User: The target is the CUB domain of human inactive serine protease PAMR1: CGQVLRAPKGQILLESYPLNAHCEWTIHAKPGFVIQLRFVMLSLEFDYMCQYDYVEVRDGDNRDGQIIKRVCGNERPAPIQSIGSSLHVLFHSDGSKNFDGFHAIYEEI

The starting antibody Fv is: VH: QVQLVESGGGVVRPGRSLRLSCAASGFTFSDVTMNWVRQAPGKGLEWVAYIRGPSGDKYYRDSVKGRFTISRDDSKNTLYLQMNSLRTEDTAVYYCARGLIGASDSEGPGHALEVWGLGTTVTVSS VL: DIVMTQSPLSLSVTPGEPASISCRSSQSLVDSYGITFVDWYLQKPGHSPQLLIYLNSFRASGVPDRFSGSGSGTEYTLKISRVEAEDVGVYYCMQSVQTPYTFGQGTKLEIK

This is the structural model for those sequences.
Amino acid sequence: CGQVLRAPKGQILLESYPLNAHCEWTIHAKPGFVIQLRFVMLSLEFDYMCQYDYVEVRDGDNRDGQIIKRVCGNERPAPIQSIGSSLHVLFHSDGSKNFDGFHAIYEEI
Amino acid sequence: QVQLVESGGGVVRPGRSLRLSCAASGFTFSDVTMNWVRQAPGKGLEWVAYIRGPSGDKYYRDSVKGRFTISRDDSKNTLYLQMNSLRTEDTAVYYCARGLIGASDSEGPGHALEVWGLGTTVTVSS
Amino acid sequence: DIVMTQSPLSLSVTPGEPASISCRSSQSLVDSYGITFVDWYLQKPGHSPQLLIYLNSFRASGVPDRFSGSGSGTEYTLKISRVEAEDVGVYYCMQSVQTPYTFGQGTKLEIK
């Protein structure tokens, strides 16, 4: 699961996620543009530290970039914006509970 | 396959009651907000009510408050609309509709009506 | 209640030509998280409504790419880049940013 996304706008939708999942999306904007990511829905297992099920958003196109935000539970974060022209989105699960997943939309700006 | 099938429509006199049902299949019914939307003959669409999946919170348009009751039975994957004190202006085709999967319950309903049934006709006339 | 005003209410289009339908709202349709809750539906003659566009600009599954949505604040537009015979019907915008959900009056699209 996961994908490389290059359209000027698009979405990431993960419905009914598997246990022990590891999914990666990389979003690429045109040079000179940044990416704004907004959550329409978030339904992950809650933990104060988001250690179990989480979405982690980083600047850049891989896991080595600067962390912008890590989220879990069902309260959506404020809009997230990349620093450069790429954004990396990682989903991780190890929970035993059945949650709905998440839905995010992005646009290059 | 995702499917919604309405039933329970009919012809009744003003002041009477009807109960509409909507049988759902092909998705986890308890997780989603369900809606009723109606369309009077030759007219546009009019949202009537919704019921949230997890919380069971209900909202109604003003013209039906106190007369209509939306409810759900998650064990039967069925949505209901109990319509009391029916008026001639309630004459319409009634559709049940499912919101987008994953809509937040912490905000207002905020959801596109992704899946629609075929509708059931209610006629209120003397 | 948020009033949704569509224009035009009727549209007659030569096949292959573009069409544009506007929807104006009495207040902003953007929520506190920056999500725009405007949807577009098509009701073909004799059928239930079907979702075309959600969240202002995203096409529903199976909707051809000749359909697009755009707009911000209180002004929104559905465009059809090349109208085909199967596009005949009544188009509705709907806001779902707050209850009660409200539809526009509908725009009937016909082929010349």
């Amino acid at each position: 699961c996961g994908q490389v996304l290059r359209a000027p706008k698009g979405q990431i939708l993960l419905e009914s996620y598997p246990l022990n999942a590891h999914c990666e999306w990389t979003i690429h904007a045109k040079p000179g543009f940044v990416i704004q990511l907004r959550f329409v829905m978030l339904s992950l297992e809650f933990d104060y530290m988001c250690q179990y099920d989480y979405v982690e958003v980083r600047d850049g196109d891989n896991r080595d970039g600067q962390i912008i935000k890590r989220v879990c539970g069902n309260e959506r974060p404020a809009p997230i914006q990349s620093i450069g022209s790429s954004l990396h989105v990682l989903f991780h699960s190890d929970g035993s509970k059945n949650f709905d997943g998440f839905h995010a939309i992005y646009e290059e700006i | 396959q995702v499917q919604l099938v309405e039933s329970g429509g009919g012809v009744v006199r003003p002041g009477r009651s009807l109960r509409l049902s909507c049988a759902a299949s092909g998705f986890t019914f308890s997780d989603v907000t369900m809606n009723w939307v109606r369309q009077a003959p030759g007219k546009g669409l009019e949202w009537v009510a919704y019921i949230r999946g997890p919380s069971g919170d209900k909202y109604y348009r003003d013209s039906v408050k106190g007369r209509f009751t939306i409810s759900r039975d998650d064990s039967k994957n069925t949505l209901y609309l109990q319509m009391n004190s029916l008026r001639t202006e309630d004459t319409a085709v009634y559709y049940c509709a499912r919101g987008l999967i994953g809509a937040s319950d912490s905000e207002g309903p905020g959801h596109a009506l992704e899946v629609w049934g075929l509708g059931t006709t209610v006629t209120v006339s003397s | 209640d948020i009033v949704m005003t569509q224009s035009p209410l009727s549209l007659s289009v030569t096949p292959g030509e573009p069409a544009s339908i506007s929807c104006r709202s009495s207040q902003s349709l953007v929520d506190s998280y920056g999500i725009t809750f405007v949807d577009w539906y098509l009701q073909k003659p004799g059928h239930s409504p079907q979702l075309l566009i959600y969240l202002n600009s995203f096409r529903a599954s199976g909707v051809p790419d000749r359909f697009s949505g755009s707009g911000s604040g209180t002004e929104y537009t559905l465009k059809i880049s090349r109208v085909e015979a199967e596009d005949v019907g009544v188009y509705y915008c709907m806001q779902s940013v707050q209850t009660p959900y409200t539809f526009g009056q509908g725009t009937k699209l016909e082929i010349k």

Where do they meet?

Advisor: VL lies against target strand residues Lys9, Gly10, Arg38, Val40 and Ile105, and reaches Arg76 in a loop. All structures and binding effects here are computed, not measured. Numbering is sequential along each chain; antibody residues carry VH or VL, and unprefixed residues are the target's.

User: Does VH p.Glu107Asp with VL p.Tyr33Leu and p.Leu55Ile improve binding?

Advisor: No, predicted binding stays about the same. VL Leu33 rests against Arg76 as the tyrosine did. The pose shifts, and VL Ile55 packs against Val40 and Ile105, which the leucine only grazed. Neither acid at VH 107 holds a steady contact. The start remains the best design so far.

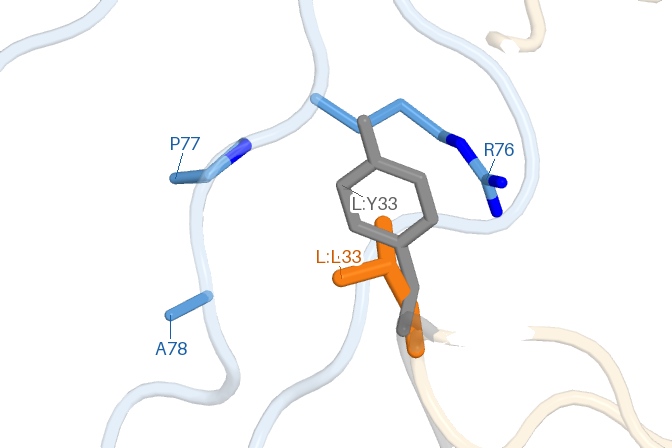
VL p.Tyr33Leu is shown with the old side chain gray, the new one orange, and target Arg76, Pro77 and Ala78 blue. Dashes in these pictures mark polar contacts in a single prediction; the description keeps to bonds found in a majority of the models.

User: Would VH p.Gly102Ala with VL p.Tyr33Arg make the binder better?

Advisor: Probably not; it looks worse, and no reliable pose emerges. VL Tyr33, in CDR-L1, lay against Arg76, so an arginine there might bring two positive charges together. VH Gly102, in CDR-H3, had no stable contact, but its replacement could also matter.

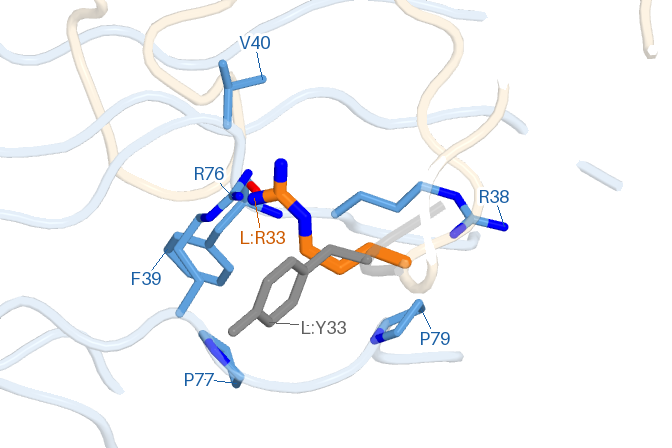
VL p.Tyr33Arg is overlaid on the earlier pose near target Arg38 and Arg76.

User: Which way does affinity move with VH p.Gly102Trp plus VL p.Gly34Asp and p.Ile35Met?

Advisor: Downward; affinity likely drops, and the antibody's placement is uncertain. VL Ile35 sat against Arg38, Val40 and Ile105, while VL Gly34 brushed Arg38. Flexible methionine may fit that patch less well than branched isoleucine, and replacing two glycines may strain the loops.

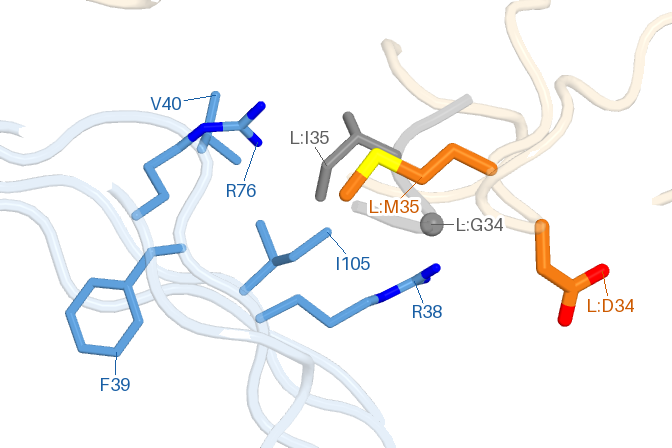
VL p.Ile35Met and p.Gly34Asp appear with target Arg38, Val40 and Ile105.

User: Does VH p.Gly102Ile with VL p.Gly34Asp and p.Phe58Thr strengthen binding?

Advisor: No, it is predicted to bind worse, with no dependable pose. VL Phe58, in CDR-L2, covered Gly10 and Ile105. A flat ring suits the exposed backbone at a glycine, and threonine may be too small to substitute, though the two glycine mutations confound that reading.

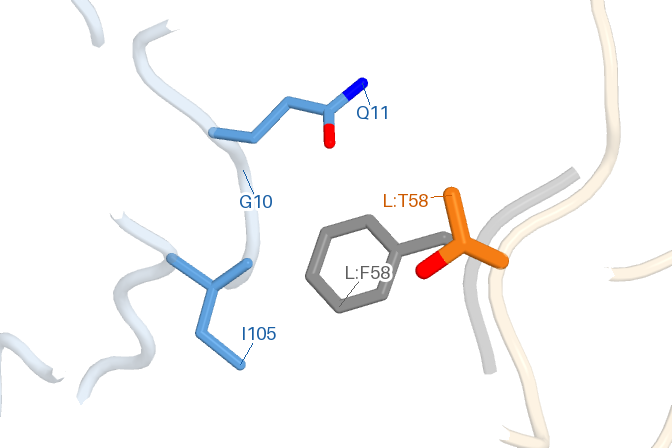
VL p.Phe58Thr appears with target Gly10, Gln11 and Ile105.

User: Would VL p.Asp31Tyr, p.Tyr33Gln and p.Ile35Met make a better design?

Advisor: Probably not; predicted binding weakens. Tyrosine cannot keep the salt bridge from VL Asp31 to Arg76, and the packing side chains at VL 33 and 35 change too. CDR-L1 plausibly loses its hold, but the pose is too uncertain to give new contacts.

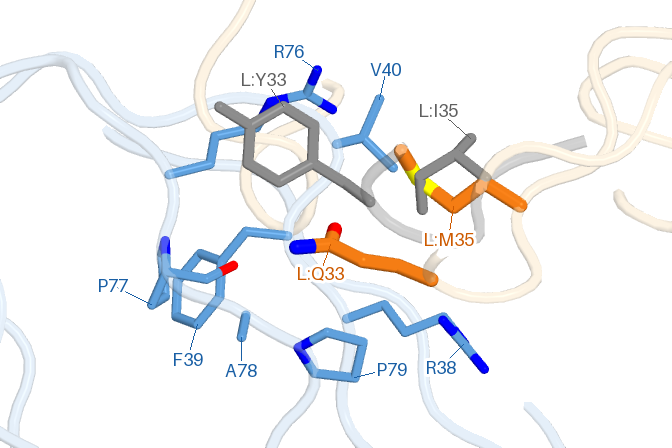
VL p.Tyr33Gln and p.Ile35Met are overlaid on the earlier pose near target Arg38, Val40 and Arg76.

User: Predict how VH p.Gly102Asn with VL p.Phe58Asp shifts affinity.

Advisor: Downward; it likely falls, and no clear binding geometry emerges. Aspartate replaces the ring against Gly10 and Ile105, where burying a charge should be costly. The VH mutation's share cannot be separated.

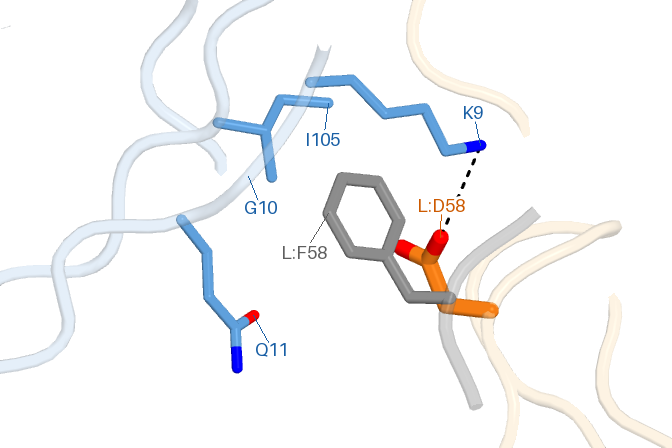
VL p.Phe58Asp appears with target Lys9, Gly10 and Ile105.

User: Does VH p.Gly102Arg with VL p.Asp31Phe and p.Gly34Tyr help binding?

Advisor: No, computed binding is worse, without a trustworthy pose. The acid that paired with Arg76 is gone, and bulky residues replace two glycines that made little or no contact. Lost charge pairing and crowding are both possible causes.

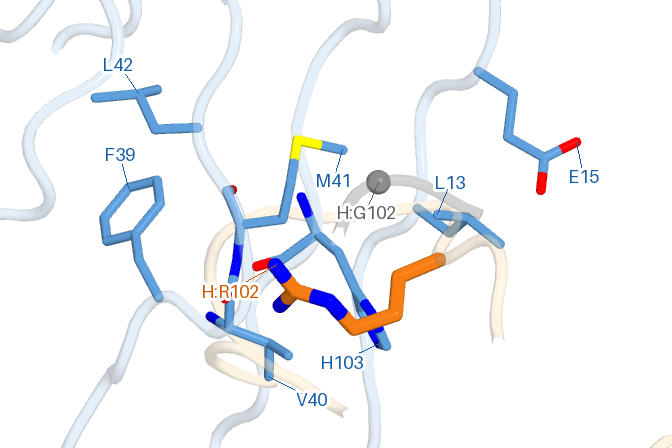
VH p.Gly102Arg is overlaid on the earlier pose near target Leu13, Glu15, Met41 and His103.

User: Would VL p.Tyr54Leu with p.Leu55Tyr improve the binder?

Advisor: Probably not; it looks unchanged. Framework position VL 54 skims Gln11 either way. VL Tyr55 presses against Val40, His103 and Ile105, all only grazed before, and hydrogen-bonds to His103. As the pose shifts, VH Ile101 meets Met41 but VL Ile35 leaves Ile105, so gains and losses may cancel. The start is still the best design so far.

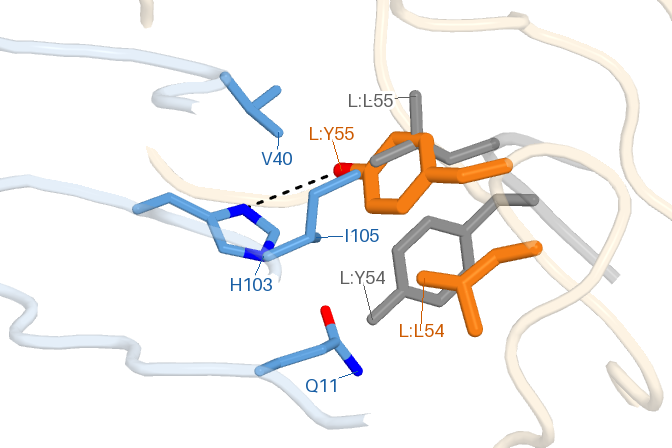
VL p.Leu55Tyr and p.Tyr54Leu appear with target Gln11, Val40, His103 and Ile105.

User: In which direction do VL p.Asp31Glu, p.Ile35Arg and p.Ser57Gly move affinity?

Advisor: Downward, by prediction, and the pose is unresolved. Glycine removes the VL Ser57 hydroxyl, where there was a hydrogen bond to Lys9. Arginine brings positive charge beside Arg38 and the nonpolar Val40 and Ile105, probably a poor match. VL Glu31 keeps the charge that paired with Arg76 but has a longer reach.

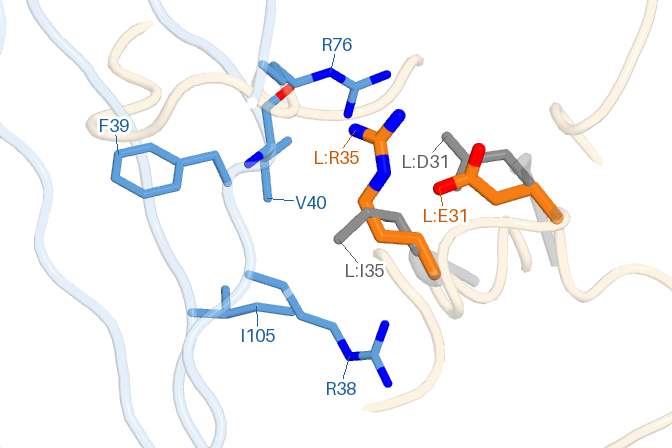
VL p.Ile35Arg and p.Asp31Glu are overlaid on the earlier pose near target Arg38, Val40, Arg76 and Ile105.

User: Does VH p.Ile101Tyr with p.Ser104Gly make it bind better?

Advisor: Yes, predicted binding goes up. VH Ile101 only brushed Glu15, whereas the tyrosine lies against Met41 in a shifted pose. VH Ser104 had no lasting contact, while the glycine's backbone hydrogen-bonds to Asp100. Aromatic rings pair well with methionine, and glycine may let CDR-H3 bend closer; either could explain the gain. This becomes the best design so far.

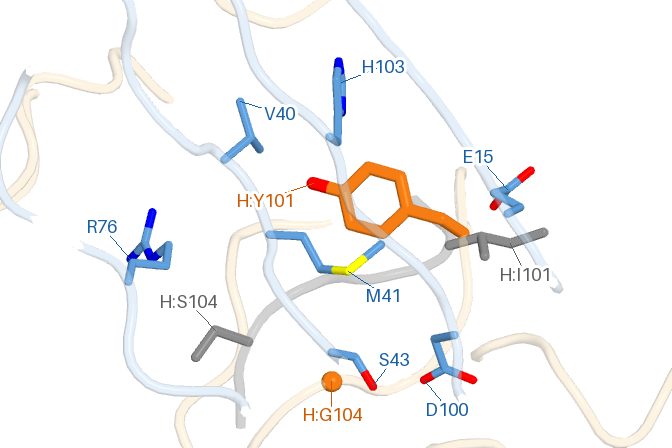
VH p.Ile101Tyr and p.Ser104Gly appear with target Glu15, Met41 and Asp100.

User: Would adding VH p.Asp31Ser and p.Pro54Arg with VL p.Phe37Val make it better?

Advisor: Probably, yes. In CDR-H2, VH Arg54 forms a salt bridge with Asp100, where proline had no steady partner. VH 31 trades a hydrogen bond to Ser16 for a light touch on Asp100, and VL 37 loses its faint contact with Val40.

Elsewhere, VH Asp105 hydrogen-bonds to Ser43, though close to the like-charged Asp100, and VH Ser106 bonds to the Leu42 backbone. Backbone bonds from VH Gly104 to Asp100 and VL Gly34 to Arg38 disappear. The new charge pair plausibly helps, but is not tested alone. All three mutations carry forward.

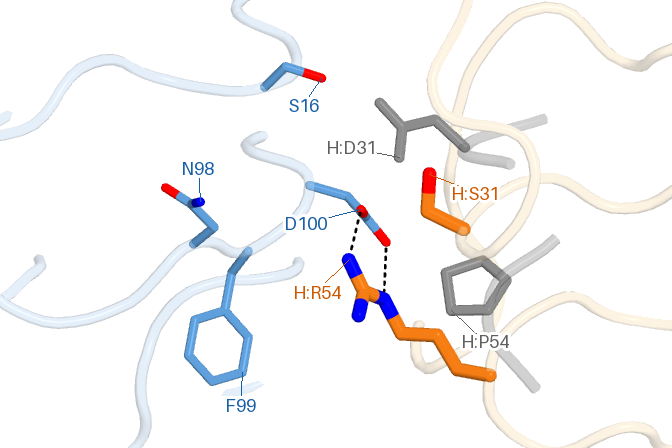
VH p.Pro54Arg and p.Asp31Ser appear with target Ser16 and Asp100.

User: Predict the affinity shift for VH p.Arg54Glu with p.Ser106Arg.

Advisor: Sharply downward; affinity likely drops a long way. VH Glu54 loses the salt bridge, and Asp100 may repel it. VH Arg106 leans on Asn74 instead of bonding to the Leu42 backbone, while VH Asp105 loses its bonds to Ser43 and Asn74. That polar network seems to unravel, and neither mutation is kept.

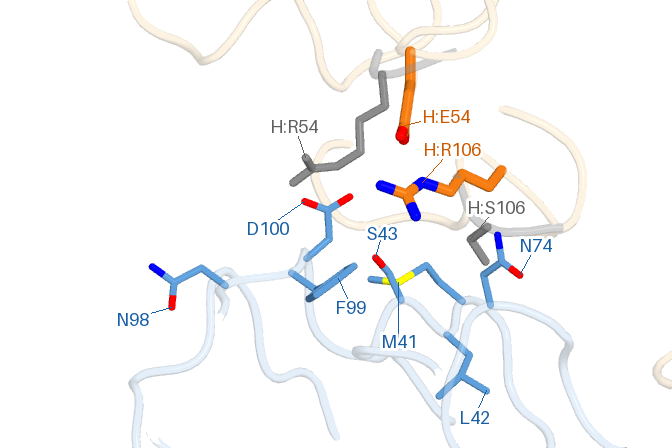
VH p.Ser106Arg and p.Arg54Glu appear with target Leu42, Ser43, Asn74 and Asp100.

User: Does VL p.Tyr54Leu with p.Ser57Arg tighten binding?

Advisor: No, modelled binding is worse. VL Leu54 cannot make the hydrogen bond that tyrosine now offers Gln11. VL Arg57 bonds to Lys9 through backbone and forms a salt bridge with target Glu107, but unlike serine puts positive charge beside that lysine. VH Pro109 gains contact with Arg76, yet VH Asp105 again lets go of Ser43 and Asn74. The losses apparently dominate, so the design is set aside.

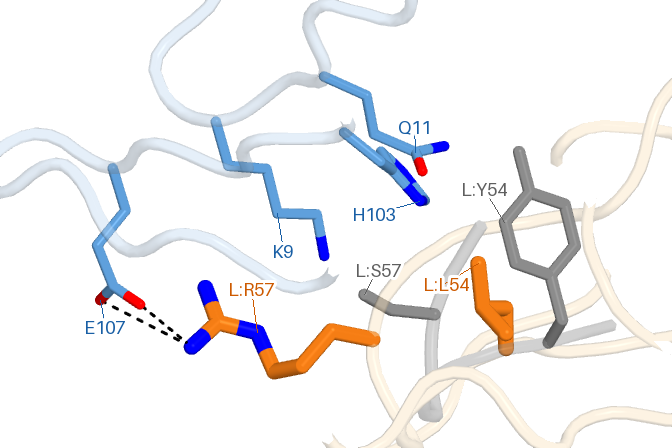
VL p.Ser57Arg and p.Tyr54Leu appear with target Lys9, Gln11 and Glu107.

User: Would VH p.Thr28Asn with VL p.Gly34Gln and p.Leu55Tyr be an improvement?

Advisor: Probably not; it looks far worse. VH 28 still grazes Ser16, VL 55 still meets Val40, and VL Gln34 adds packing on Arg38 and Pro79 plus a backbone bond to Arg38. However, VH Tyr101 loses the contacts it has by now with Leu13 and His103, including a hydrogen bond to the histidine. Added VL bulk may displace it. None of these mutations is kept.

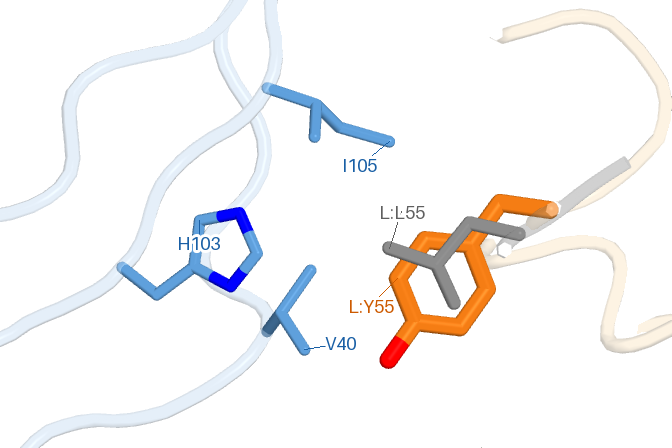
VL p.Leu55Tyr appears with target Val40, His103 and Ile105.

User: Which way does VH p.Glu107Asp with VL p.Ser57Asp shift affinity?

Advisor: Upward; affinity likely rises. VL Asp57 turns serine's hydrogen bond with Lys9 into a salt bridge. VH Glu107 sat near the like-charged Glu75; the shorter aspartate keeps the backbone bond with Asn74, packs against Glu75 and Arg76, and gains a salt bridge to Arg76. Both acids appear well placed, though their shares are unknown. This is now the best design so far.

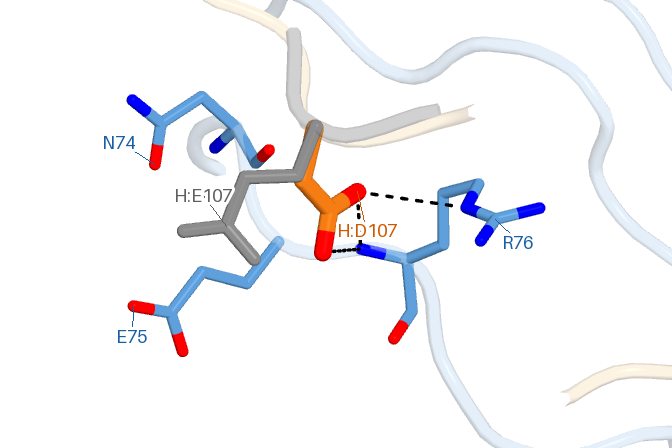
VH p.Glu107Asp appears with target Asn74, Glu75 and Arg76.

User: Does VL p.Leu55Thr with p.Phe58Tyr give better binding?

Advisor: No, it is predicted to bind far worse. VL Thr55 touches Ile105 instead of Val40. VL Tyr58 gains a hydrogen bond to the Tyr106 backbone but loses phenylalanine's packing on Gln11. Although VL Gly34 gains a backbone bond to Arg38, VH Tyr101 loses Leu13 and its His103 hydrogen bond, and VH Asp107 stops packing against Arg76. Small CDR-L2 changes seem to unsettle CDR-H3, and both are dropped.

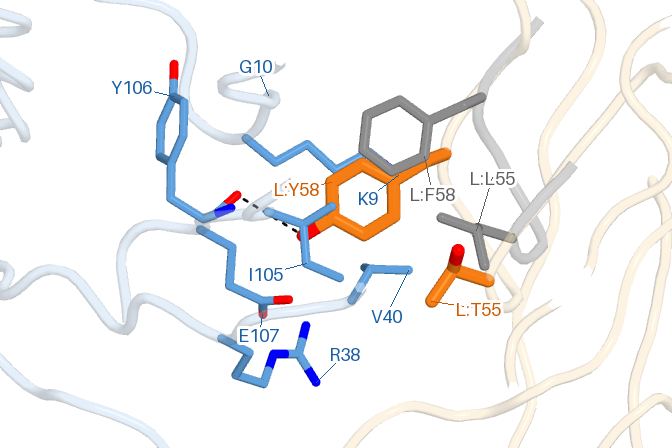
VL p.Phe58Tyr and p.Leu55Thr appear with target Lys9, Val40, Ile105 and Tyr106.

User: Which design is best overall?

Advisor: The one with VH p.Asp31Ser, p.Pro54Arg, p.Ile101Tyr, p.Ser104Gly and p.Glu107Asp, plus VL p.Phe37Val and p.Ser57Asp. It ranks far above the start, with a confidently predicted interface: VH: QVQLVESGGGVVRPGRSLRLSCAASGFTFSSVTMNWVRQAPGKGLEWVAYIRGRSGDKYYRDSVKGRFTISRDDSKNTLYLQMNSLRTEDTAVYYCARGLYGAGDSDGPGHALEVWGLGTTVTVSS VL: DIVMTQSPLSLSVTPGEPASISCRSSQSLVDSYGITVVDWYLQKPGHSPQLLIYLNDFRASGVPDRFSGSGSGTEYTLKISRVEAEDVGVYYCMQSVQTPYTFGQGTKLEIK

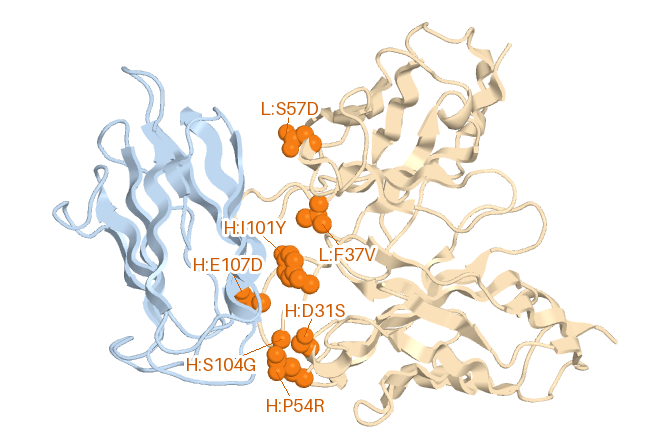
The whole complex shows the target pale blue, the antibody pale orange, and side chains that differ from the start as orange spheres.

User: What does this target want from a binder?

Advisor: The predictions favor complementary charges around a nonpolar centre. VH Arg54 pairs with Asp100, VL Asp57 with Lys9, and both VL Asp31 and VH Asp107 with Arg76. Context matters: VH Asp107 makes no steady contact when tried on the starting design.

For packing, they favor aromatic rings at VH 101 against Leu13, Met41 and His103, at VL 33 along Arg76 to Pro79, and at VL 58, as phenylalanine, over Gly10 and Ile105. Aliphatic VL Ile35 and VL Leu55 cover Val40. Small residues at VH 104 to 106 hydrogen-bond to Asp100, Ser43, Asn74 and Leu42, while VL Tyr54 bonds to Gln11.

They disfavor like charges facing Lys9, Arg76 or Asp100, polar replacements at the packing positions, and new contacts gained at the expense of VH Tyr101. Every design replacing VH Gly102 or VL Gly34 also fares worse. Since mutations always come in groups, each single-position preference remains an inference.